The target is a lipocalin-like domain-containing protein from an unclassified Undibacterium.

Target sequence: MLALMVICPGYAFSLESAIKDKEQLLIGTWLKGLTAEIAALSADKLALYKSSSPLGEVVQYKADHSFVMYPPCGKKAEDLRKLGLSFIEGTWKINDAGDLVSEVSNKGKVFTQVSKIDWINEQLVLTIGKPGTGDRMGKYFGKFPPQCS

Starting antibody Fv, numbered sequentially along each chain: VH: EVQLQESGPSLVKPSQTLSLTCSVTGDSVSLKQWSWIRKFPGNKLEYMGYIDRLGITRYHPSLKSRISITRDTSKNQYYLQLNSVTTEDTATYYCASDGLDVWGAGTTVTVSS VL: DIVLTQSPATLSVTPGDSVSLSCRASQSVIKFLHWYQQKSHESPRLLIKYADALESGIPSRFSGSGSGTDFTLSINSVETEDFGMYFCQQDNSFPYTFGGGTKLEIK

Predicted starting complex, target first:
Amino acid sequence: MLALMVICPGYAFSLESAIKDKEQLLIGTWLKGLTAEIAALSADKLALYKSSSPLGEVVQYKADHSFVMYPPCGKKAEDLRKLGLSFIEGTWKINDAGDLVSEVSNKGKVFTQVSKIDWINEQLVLTIGKPGTGDRMGKYFGKFPPQCS
Amino acid sequence: EVQLQESGPSLVKPSQTLSLTCSVTGDSVSLKQWSWIRKFPGNKLEYMGYIDRLGITRYHPSLKSRISITRDTSKNQYYLQLNSVTTEDTATYYCASDGLDVWGAGTTVTVSS
Amino acid sequence: DIVLTQSPATLSVTPGDSVSLSCRASQSVIKFLHWYQQKSHESPRLLIKYADALESGIPSRFSGSGSGTDFTLSINSVETEDFGMYFCQQDNSFPYTFGGGTKLEIK
Repeated sequence: MLALMVICPGYAFSLESAIKDKEQLLIGTWLKGLTAEIAALSADKLALYKSSSPLGEVVQYKADHSFVMYPPCGKKAEDLRKLGLSFIEGTWKINDAGDLVSEVSNKGKVFTQVSKIDWINEQLVLTIGKPGTGDRMGKYFGKFPPQCS
Repeated sequence: EVQLQESGPSLVKPSQTLSLTCSVTGDSVSLKQWSWIRKFPGNKLEYMGYIDRLGITRYHPSLKSRISITRDTSKNQYYLQLNSVTTEDTATYYCASDGLDVWGAGTTVTVSS
Repeated sequence: DIVLTQSPATLSVTPGDSVSLSCRASQSVIKFLHWYQQKSHESPRLLIKYADALESGIPSRFSGSGSGTDFTLSINSVETEDFGMYFCQQDNSFPYTFGGGTKLEIK
């Protein structure tokens, strides 16, 4: 007698599908720190800001679950370059709670950061800690890796 | 050598606007990022926000509705405006350079009737 | 917000003692943790940037260590000019935040 197992694919598929949907939204190259003031710029100025020498962190989340992050241009980028920390790289995943889990490798140590993912007014927001304090993310249109002029 | 100096009133009444000036010498306000920080009684420091070299600002979320940071590149100055102050805004206010490596001397502002 | 917790709140020592000040972050700041000194009637002074890089002009008796969430500022053989407040500060995540400070005072 062959037993036909009825798998409940709706629940398992729905959770896995929700995670994959969040992954697809996250994959790409982003400028962090896109404030409300920046978001309110005219389309021409906003496009120039996003393509100029970046004044915020630039992060790329890749489909292979790797990421790389560059510091904002200015004093921080200059200091970090001199210290051999010109970029940070690591891995990412979306956990069962729907949060972004980032694992950064630095000199053989692994550090974990958890960020809440929100979609507010068609804009990605990543939050560490208190709700409503998250970084607004915008697509980065500049040269990658970013060049500081 | 970069130097920063805060100036403005030492006493402001509740509900009024606090306005401070940071005068910068030895560097260009238009080419760098500049910050405002305040220190409350009891040694609690708060990073208030910055203005970048494009003149675009970012503010601490708790201050976002009341704060304005602006600059005048021809005078090599940048400014803090904090609206609707209360006694909880009594603090020493500092301006600081990018990376917070150079600070002004600080100016103490008391909010009191 | 990333909360930085400094301990102890007060550290009473005799000149010549060696001391360690702790800063703990509520989430990883990787190495984006900086140390400041503030003496009475002075503005803050950057000592250590990026956890362990000594700022130019700062005496070599100061050093920093740590990464992730646990950081230490060490002063080897405290001198009389070292008494004052010490703050840690993170710029990994906006809003940038400071620790509550450690007061280093003469015993």

Nothing here was measured in a laboratory: the structures and the effects of mutations are all computational predictions.

The first candidate was H:D52N+L:I30F (H: and L: mark the antibody's heavy and light chains, and target residues have no prefix). H:D52, in CDR-H2, lay against L55, and L:I30, in CDR-L1, touched V104. The pair was predicted to strengthen binding, and this became the parent sequence. H:N52 stayed on L55, while L:F30 reached I88, N106 and F111. A broad aromatic ring probably covered this largely hydrophobic strand surface better, although removing the charge beside L55 may also have helped.

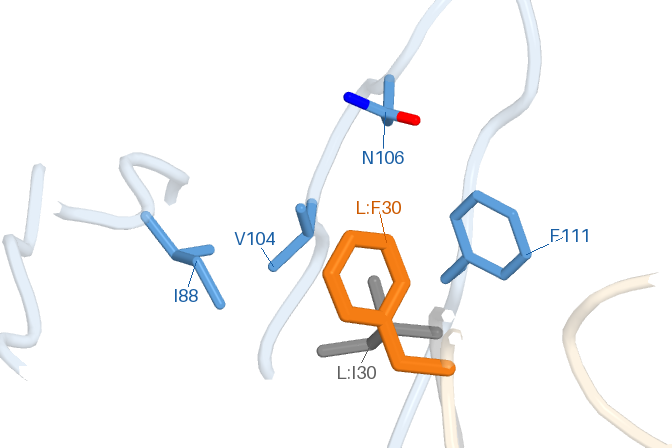
L:I30F near I88, V104, N106 and F111, with the old side chain gray, the new one orange and target residues blue. Dashes in these pictures mark polar contacts in a single prediction; the text follows the consensus of the predictions, so the two can differ.

Next came H:D98N+H:D101R+L:D91E+L:S93Y. In CDR-H3, H:D98 hydrogen-bonded to the backbone of K75 and H:D101 paired with its charge. In CDR-L3, L:D91 made a salt bridge with K76, and L:S93 grazed I128. The candidate was predicted to bind far worse. It had no reliable placement on the target, so its contacts could not be read. Removing acids and adding an arginine beside these helical lysines plausibly spoiled the charge match.

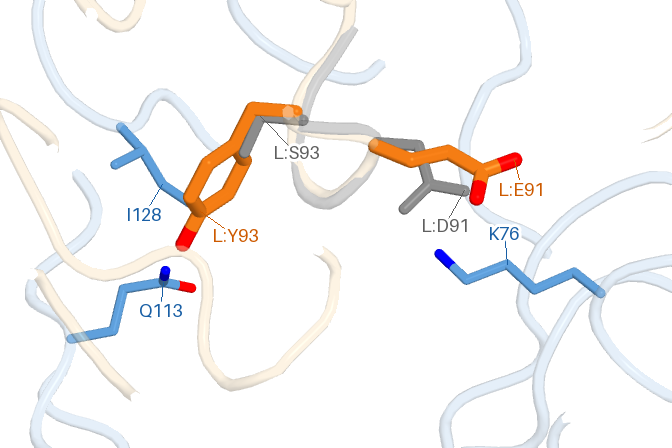
L:D91E and L:S93Y overlaid on the parent's pose, with K76, Q113 and I128.

L:S93N+L:P95L changed CDR-L3 at the margin of the interface, where the serine brushed I128 and the proline had no consistent partner. The modelled interaction got stronger, and both mutations were carried forward. L:N93 still only skimmed I128, L:L95 lightly touched T133, and H:D101 settled against K75, though also near D79. These small changes hardly explained the gain; replacing the proline may have let the loop sit differently.

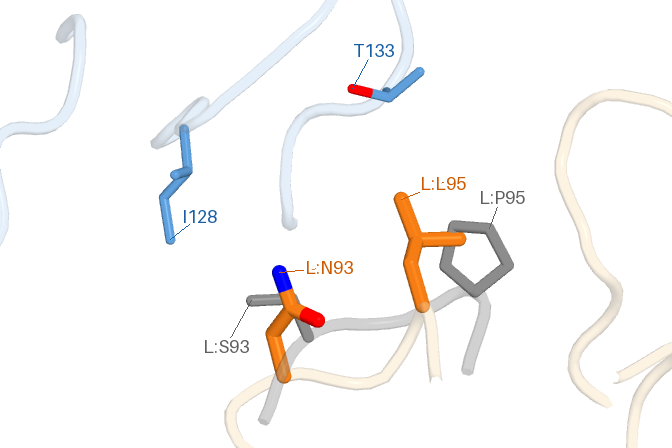
L:S93N and L:P95L beside I128 and T133.

In H:I56P+H:D98N+H:D101S+L:D91A, the isoleucine being replaced rested on I38, L41 and Y49, while the aspartates engaged K75 and K76. The combination was computed to be strongly unfavorable. No dependable complex emerged. Losing the negative charge facing the lysines was one likely cause, but proline could also have distorted CDR-H2 and uncovered its hydrophobic patch.

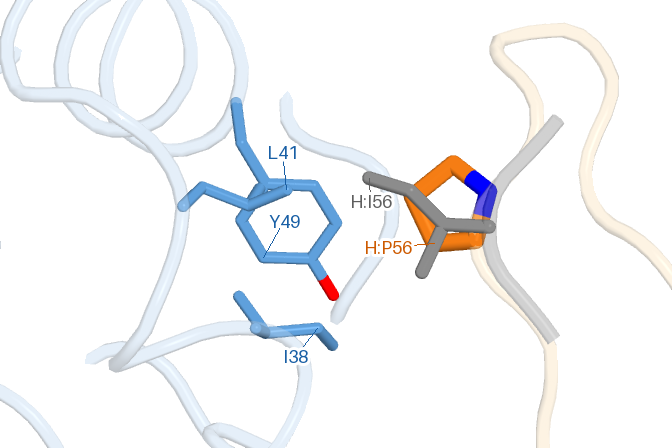
H:I56P overlaid on the parent's pose, with I38, L41 and Y49.

H:N52F+L:F30D+L:K31T+L:F32W fell mostly in CDR-L1. There L:F30 covered I88, N106 and F111, L:K31 sat near the like-charged K107, and L:F32 contacted K76, L80 and I88; H:N52 touched L55. Predicted binding weakened sharply. H:F52 and L:W32 kept their predecessors' partners, and L:D30 and L:T31 hydrogen-bonded to N106, but H:I56 slipped off I38 and Y49. The polar bonds probably could not repay the loss of the ring at L:30.

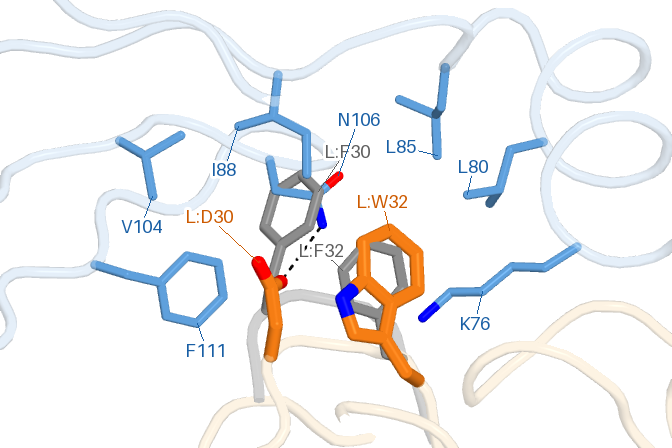
L:F32W and L:F30D among K76, L80, L85, I88, V104, N106 and F111.

H:G99V+L:D91N altered a glycine that just reached K75 and an aspartate whose backbone hydrogen-bonded to K76. The modelled interaction became much weaker. H:V99 pressed against both lysines and L:N91 kept the backbone bond, but H:D101 lost its close fit to K75, and the salt bridge from H:R58 to D135 disappeared. Added bulk and lost charge beside the lysines may both have unsettled the interface.

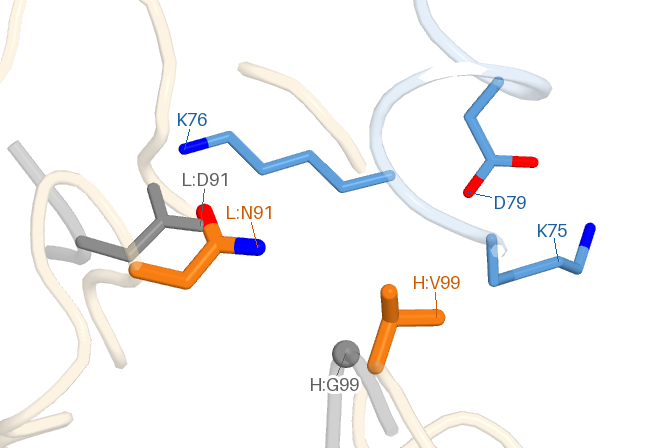
H:G99V and L:D91N with K75, K76 and D79.

The parent sequence then received H:L54F+L:K49E. H:L54 nestled among L48, Y49 and L55, and the framework residue L:K49 formed a salt bridge with D79. This candidate was predicted to bind much worse. H:F54 lost Y49, and neighboring H:R53 let go of S53 and L55. L:E49 paired with K75 but now faced the negative D79. The ring may have fitted poorly, and the charge reversal suggested that an extra acid near this helix was not automatically useful.

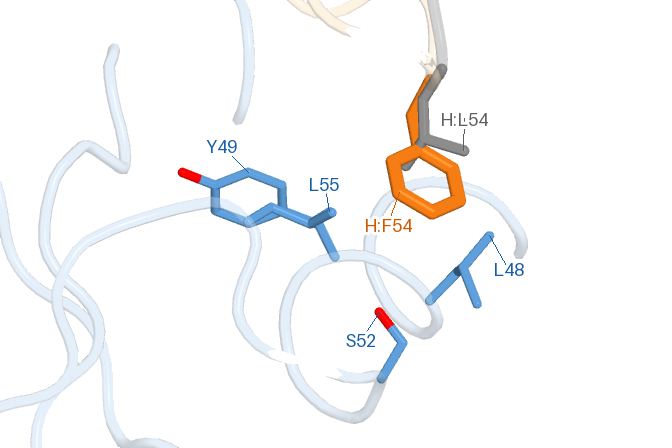
H:L54F with L48, Y49, S52 and L55.

H:R53K+H:I56L+H:R58E+H:D98E was confined to the heavy chain. H:R53 touched L55 and bonded to the S53 backbone, H:I56 lay on I38, L41 and Y49, H:R58 contacted T35 and paired with D135, and H:D98 held K75. The set was computed to be favorable and became the new parent sequence. H:L56 added E37 to the existing contacts, H:E98 preserved the hold on K75, and L:D1 gained hydrogen bonds to I128, K130 and T133. H:K53 lost the S53 bond, and H:E58 put a like charge near D135, so neither former interaction was essential. Better overall seating may have outweighed those costs, but no single mutation could be credited.

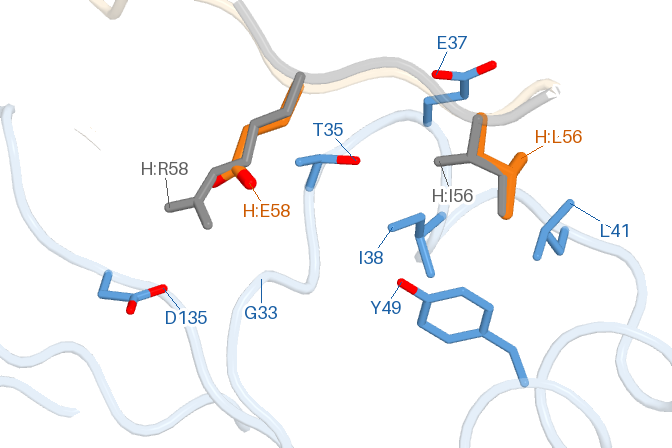
H:I56L and H:R58E with G33, T35, E37, I38, L41, Y49 and D135.

With L:Y50R+L:L95F, the changes fell on a CDR-L2 tyrosine lying along D79, L80 and L83, and a leucine now resting on T133. They were predicted to weaken binding severely. The antibody could not be placed with confidence. Arginine might have paired with D79, but was probably a poor substitute for a ring against the leucines; the bulkier L:F95 could also have interfered.

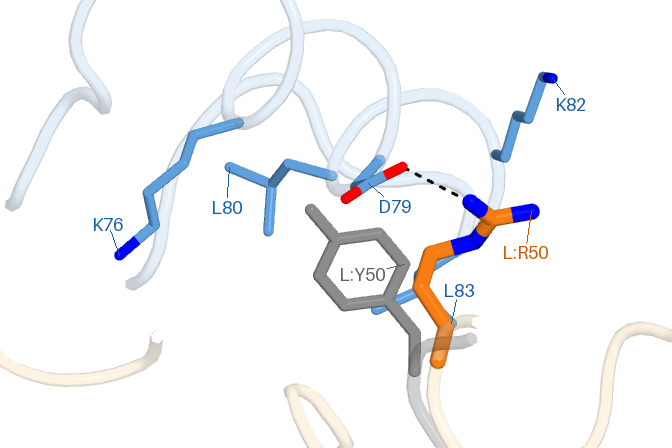
L:Y50R overlaid on the parent's pose, with K76, D79, L80, K82 and L83.

H:G55D+L:K31F involved peripheral residues: the glycine scarcely met E37, and the lysine by now had no regular target contact. The modelled interaction got weaker. L:F31 found L85, I88 and N106, but H:D55 had no stable partner, and the contacts of H:L56 with I38, H:P61 with T133 and L:D1 with I128 were disrupted. Replacing the flexible glycine may have disturbed CDR-H2.

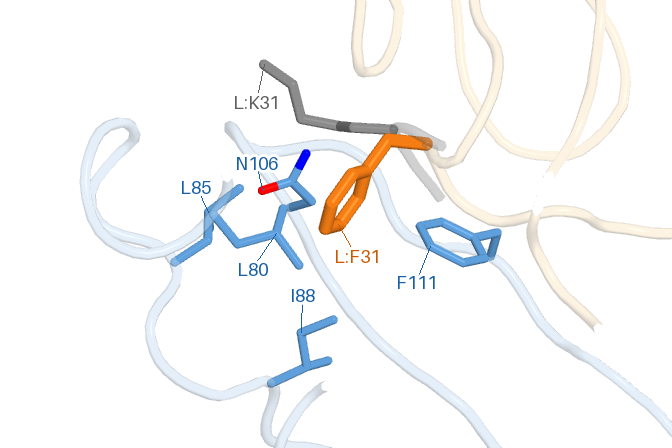
L:K31F with L80, L85, I88, N106 and F111.

The next candidate was H:E58Y+L:F32Y+L:D52E+L:A53L. H:E58 touched T35 near D135, L:F32 sat against K76, L80 and I88, L:D52 had no lasting contact, and L:A53 met L83. It was predicted to bind worse. L:E52 reached L83, and L:L53 spread over D79, K82 and L83. However, H:Y58 lost touch with the target, L:Y32 left I88, and H:E98 released K75. A bulkier CDR-L2 may have gained contact at the edge at the expense of more central ones.

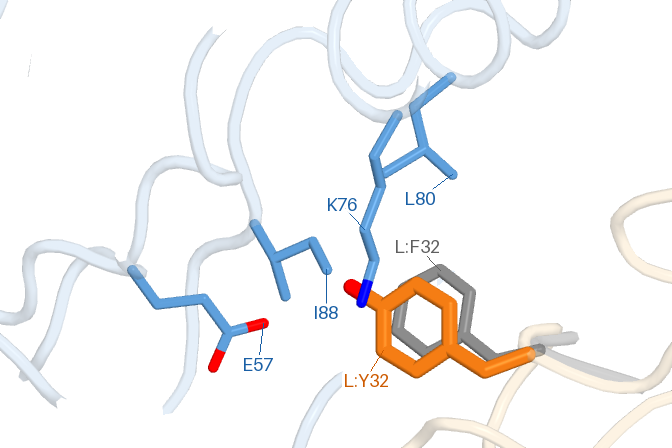
L:F32Y with E57, K76, L80 and I88.

H:L54I+H:G55D changed adjacent CDR-H2 residues, the leucine on Y49 and L55 and the glycine grazing E37. This was computed to be unfavorable. Locally it looked attractive, since H:I54 added K45 and L48, and H:D55 formed a salt bridge with K45. Yet L:D1 lost its bonds to K130 and T133, and L:S28 its bond to Q113. The aspartate had now accompanied a predicted loss both with and without a charge partner, hinting that the loop preferred glycine.

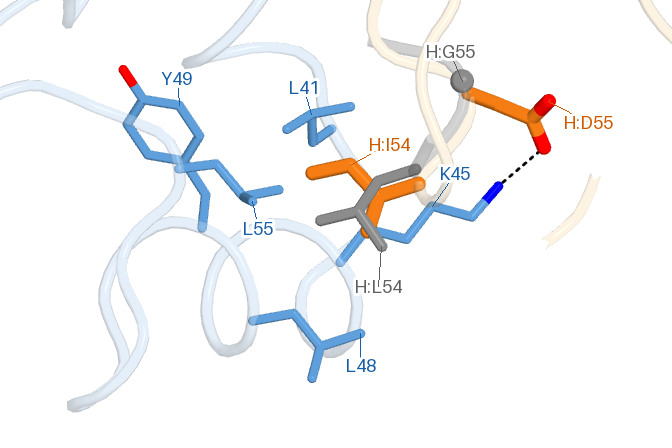
H:L54I and H:G55D with L41, K45, L48, Y49 and L55.

H:E98M+H:D101T+L:F30Q+L:K49R replaced the acids holding K75, the ring spanning L85, I88, V104, N106 and F111, and the lysine paired with D79. Predicted binding became far weaker. With no trustworthy pose, the cause could only be inferred: charge pairing and hydrophobic cover had been removed together, and either loss might have sufficed.

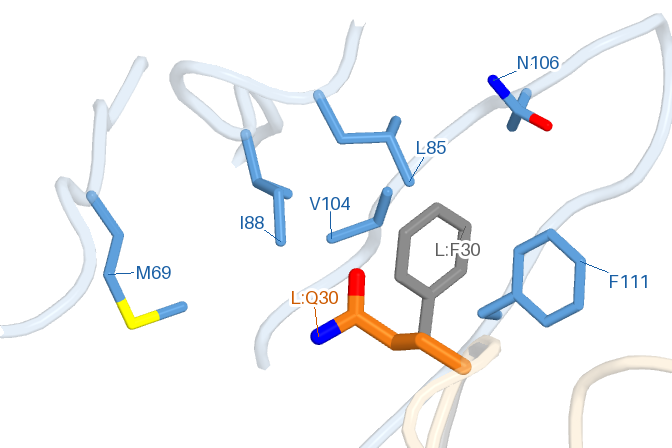
L:F30Q overlaid on the parent's pose, with M69, L85, I88, V104, N106 and F111.

L:V29F+L:K31F put rings on either side of L:F30, at positions without persistent target contacts. Predicted binding was essentially unchanged, and the parent sequence was retained. The antibody shifted: L:F31 covered L85, I88, V104, N106 and F111, L:F30 reached M69 and S102, and L:F29 brushed Q113. Meanwhile H:L56 lost Y49 and H:P61 lost T133, so gains on one chain seemed to offset losses on the other. L:F31 was tolerated here, adding to the suspicion around its earlier companion, H:G55D.

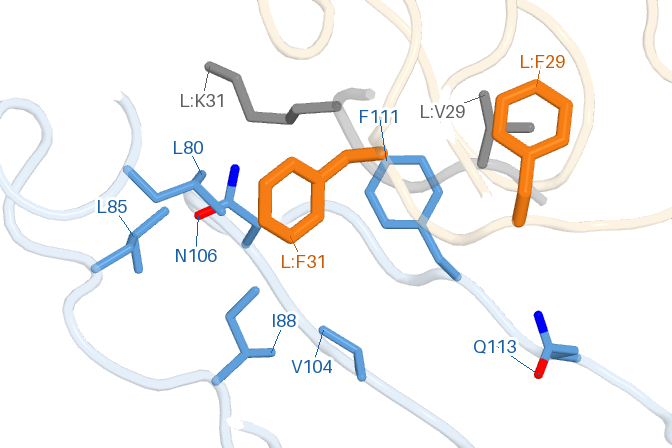
L:K31F and L:V29F with L80, L85, I88, V104, N106, F111 and Q113.

The best design was the eighth candidate, which had accumulated H:D52N+H:R53K+H:I56L+H:R58E+H:D98E+L:I30F+L:S93N+L:P95L. It had a confidently modelled interface and was predicted to bind far better than the starting antibody.

Final sequence: VH: EVQLQESGPSLVKPSQTLSLTCSVTGDSVSLKQWSWIRKFPGNKLEYMGYINKLGLTEYHPSLKSRISITRDTSKNQYYLQLNSVTTEDTATYYCASEGLDVWGAGTTVTVSS VL: DIVLTQSPATLSVTPGDSVSLSCRASQSVFKFLHWYQQKSHESPRLLIKYADALESGIPSRFSGSGSGTDFTLSINSVETEDFGMYFCQQDNNFLYTFGGGTKLEIK

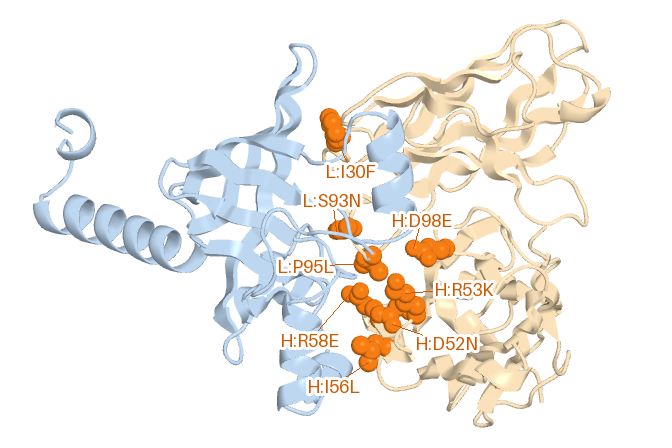
The final complex, with the target pale blue, the antibody pale orange and side chains differing from the start shown as orange spheres.

For this target, the predictions favored hydrophobic cover on either side of a charged center, though every mutation was tested in combination. On the light chain, that meant phenylalanine at L:30 over I88, V104 and F111, phenylalanine at L:32 against L80 and I88, and tyrosine at L:50 along L80 and L83. On the heavy chain, it meant leucines at H:54 and H:56 over I38, L41, Y49 and L55, with glycine between them. The center favored acids at H:98, H:101 and L:91 facing K75 and K76, a small residue at H:99, and lysine at L:49 for D79. Hydrogen bonds from L:D1 to the I128–T133 loop, and from L:S28 and L:N92 to Q113, completed the interface.

The predictions argued against stripping those acids, putting polar side chains at L:30, replacing the ring at L:50, or placing aspartate at H:55. New salt bridges or extra bulk brought no predicted benefit when established contacts elsewhere were lost.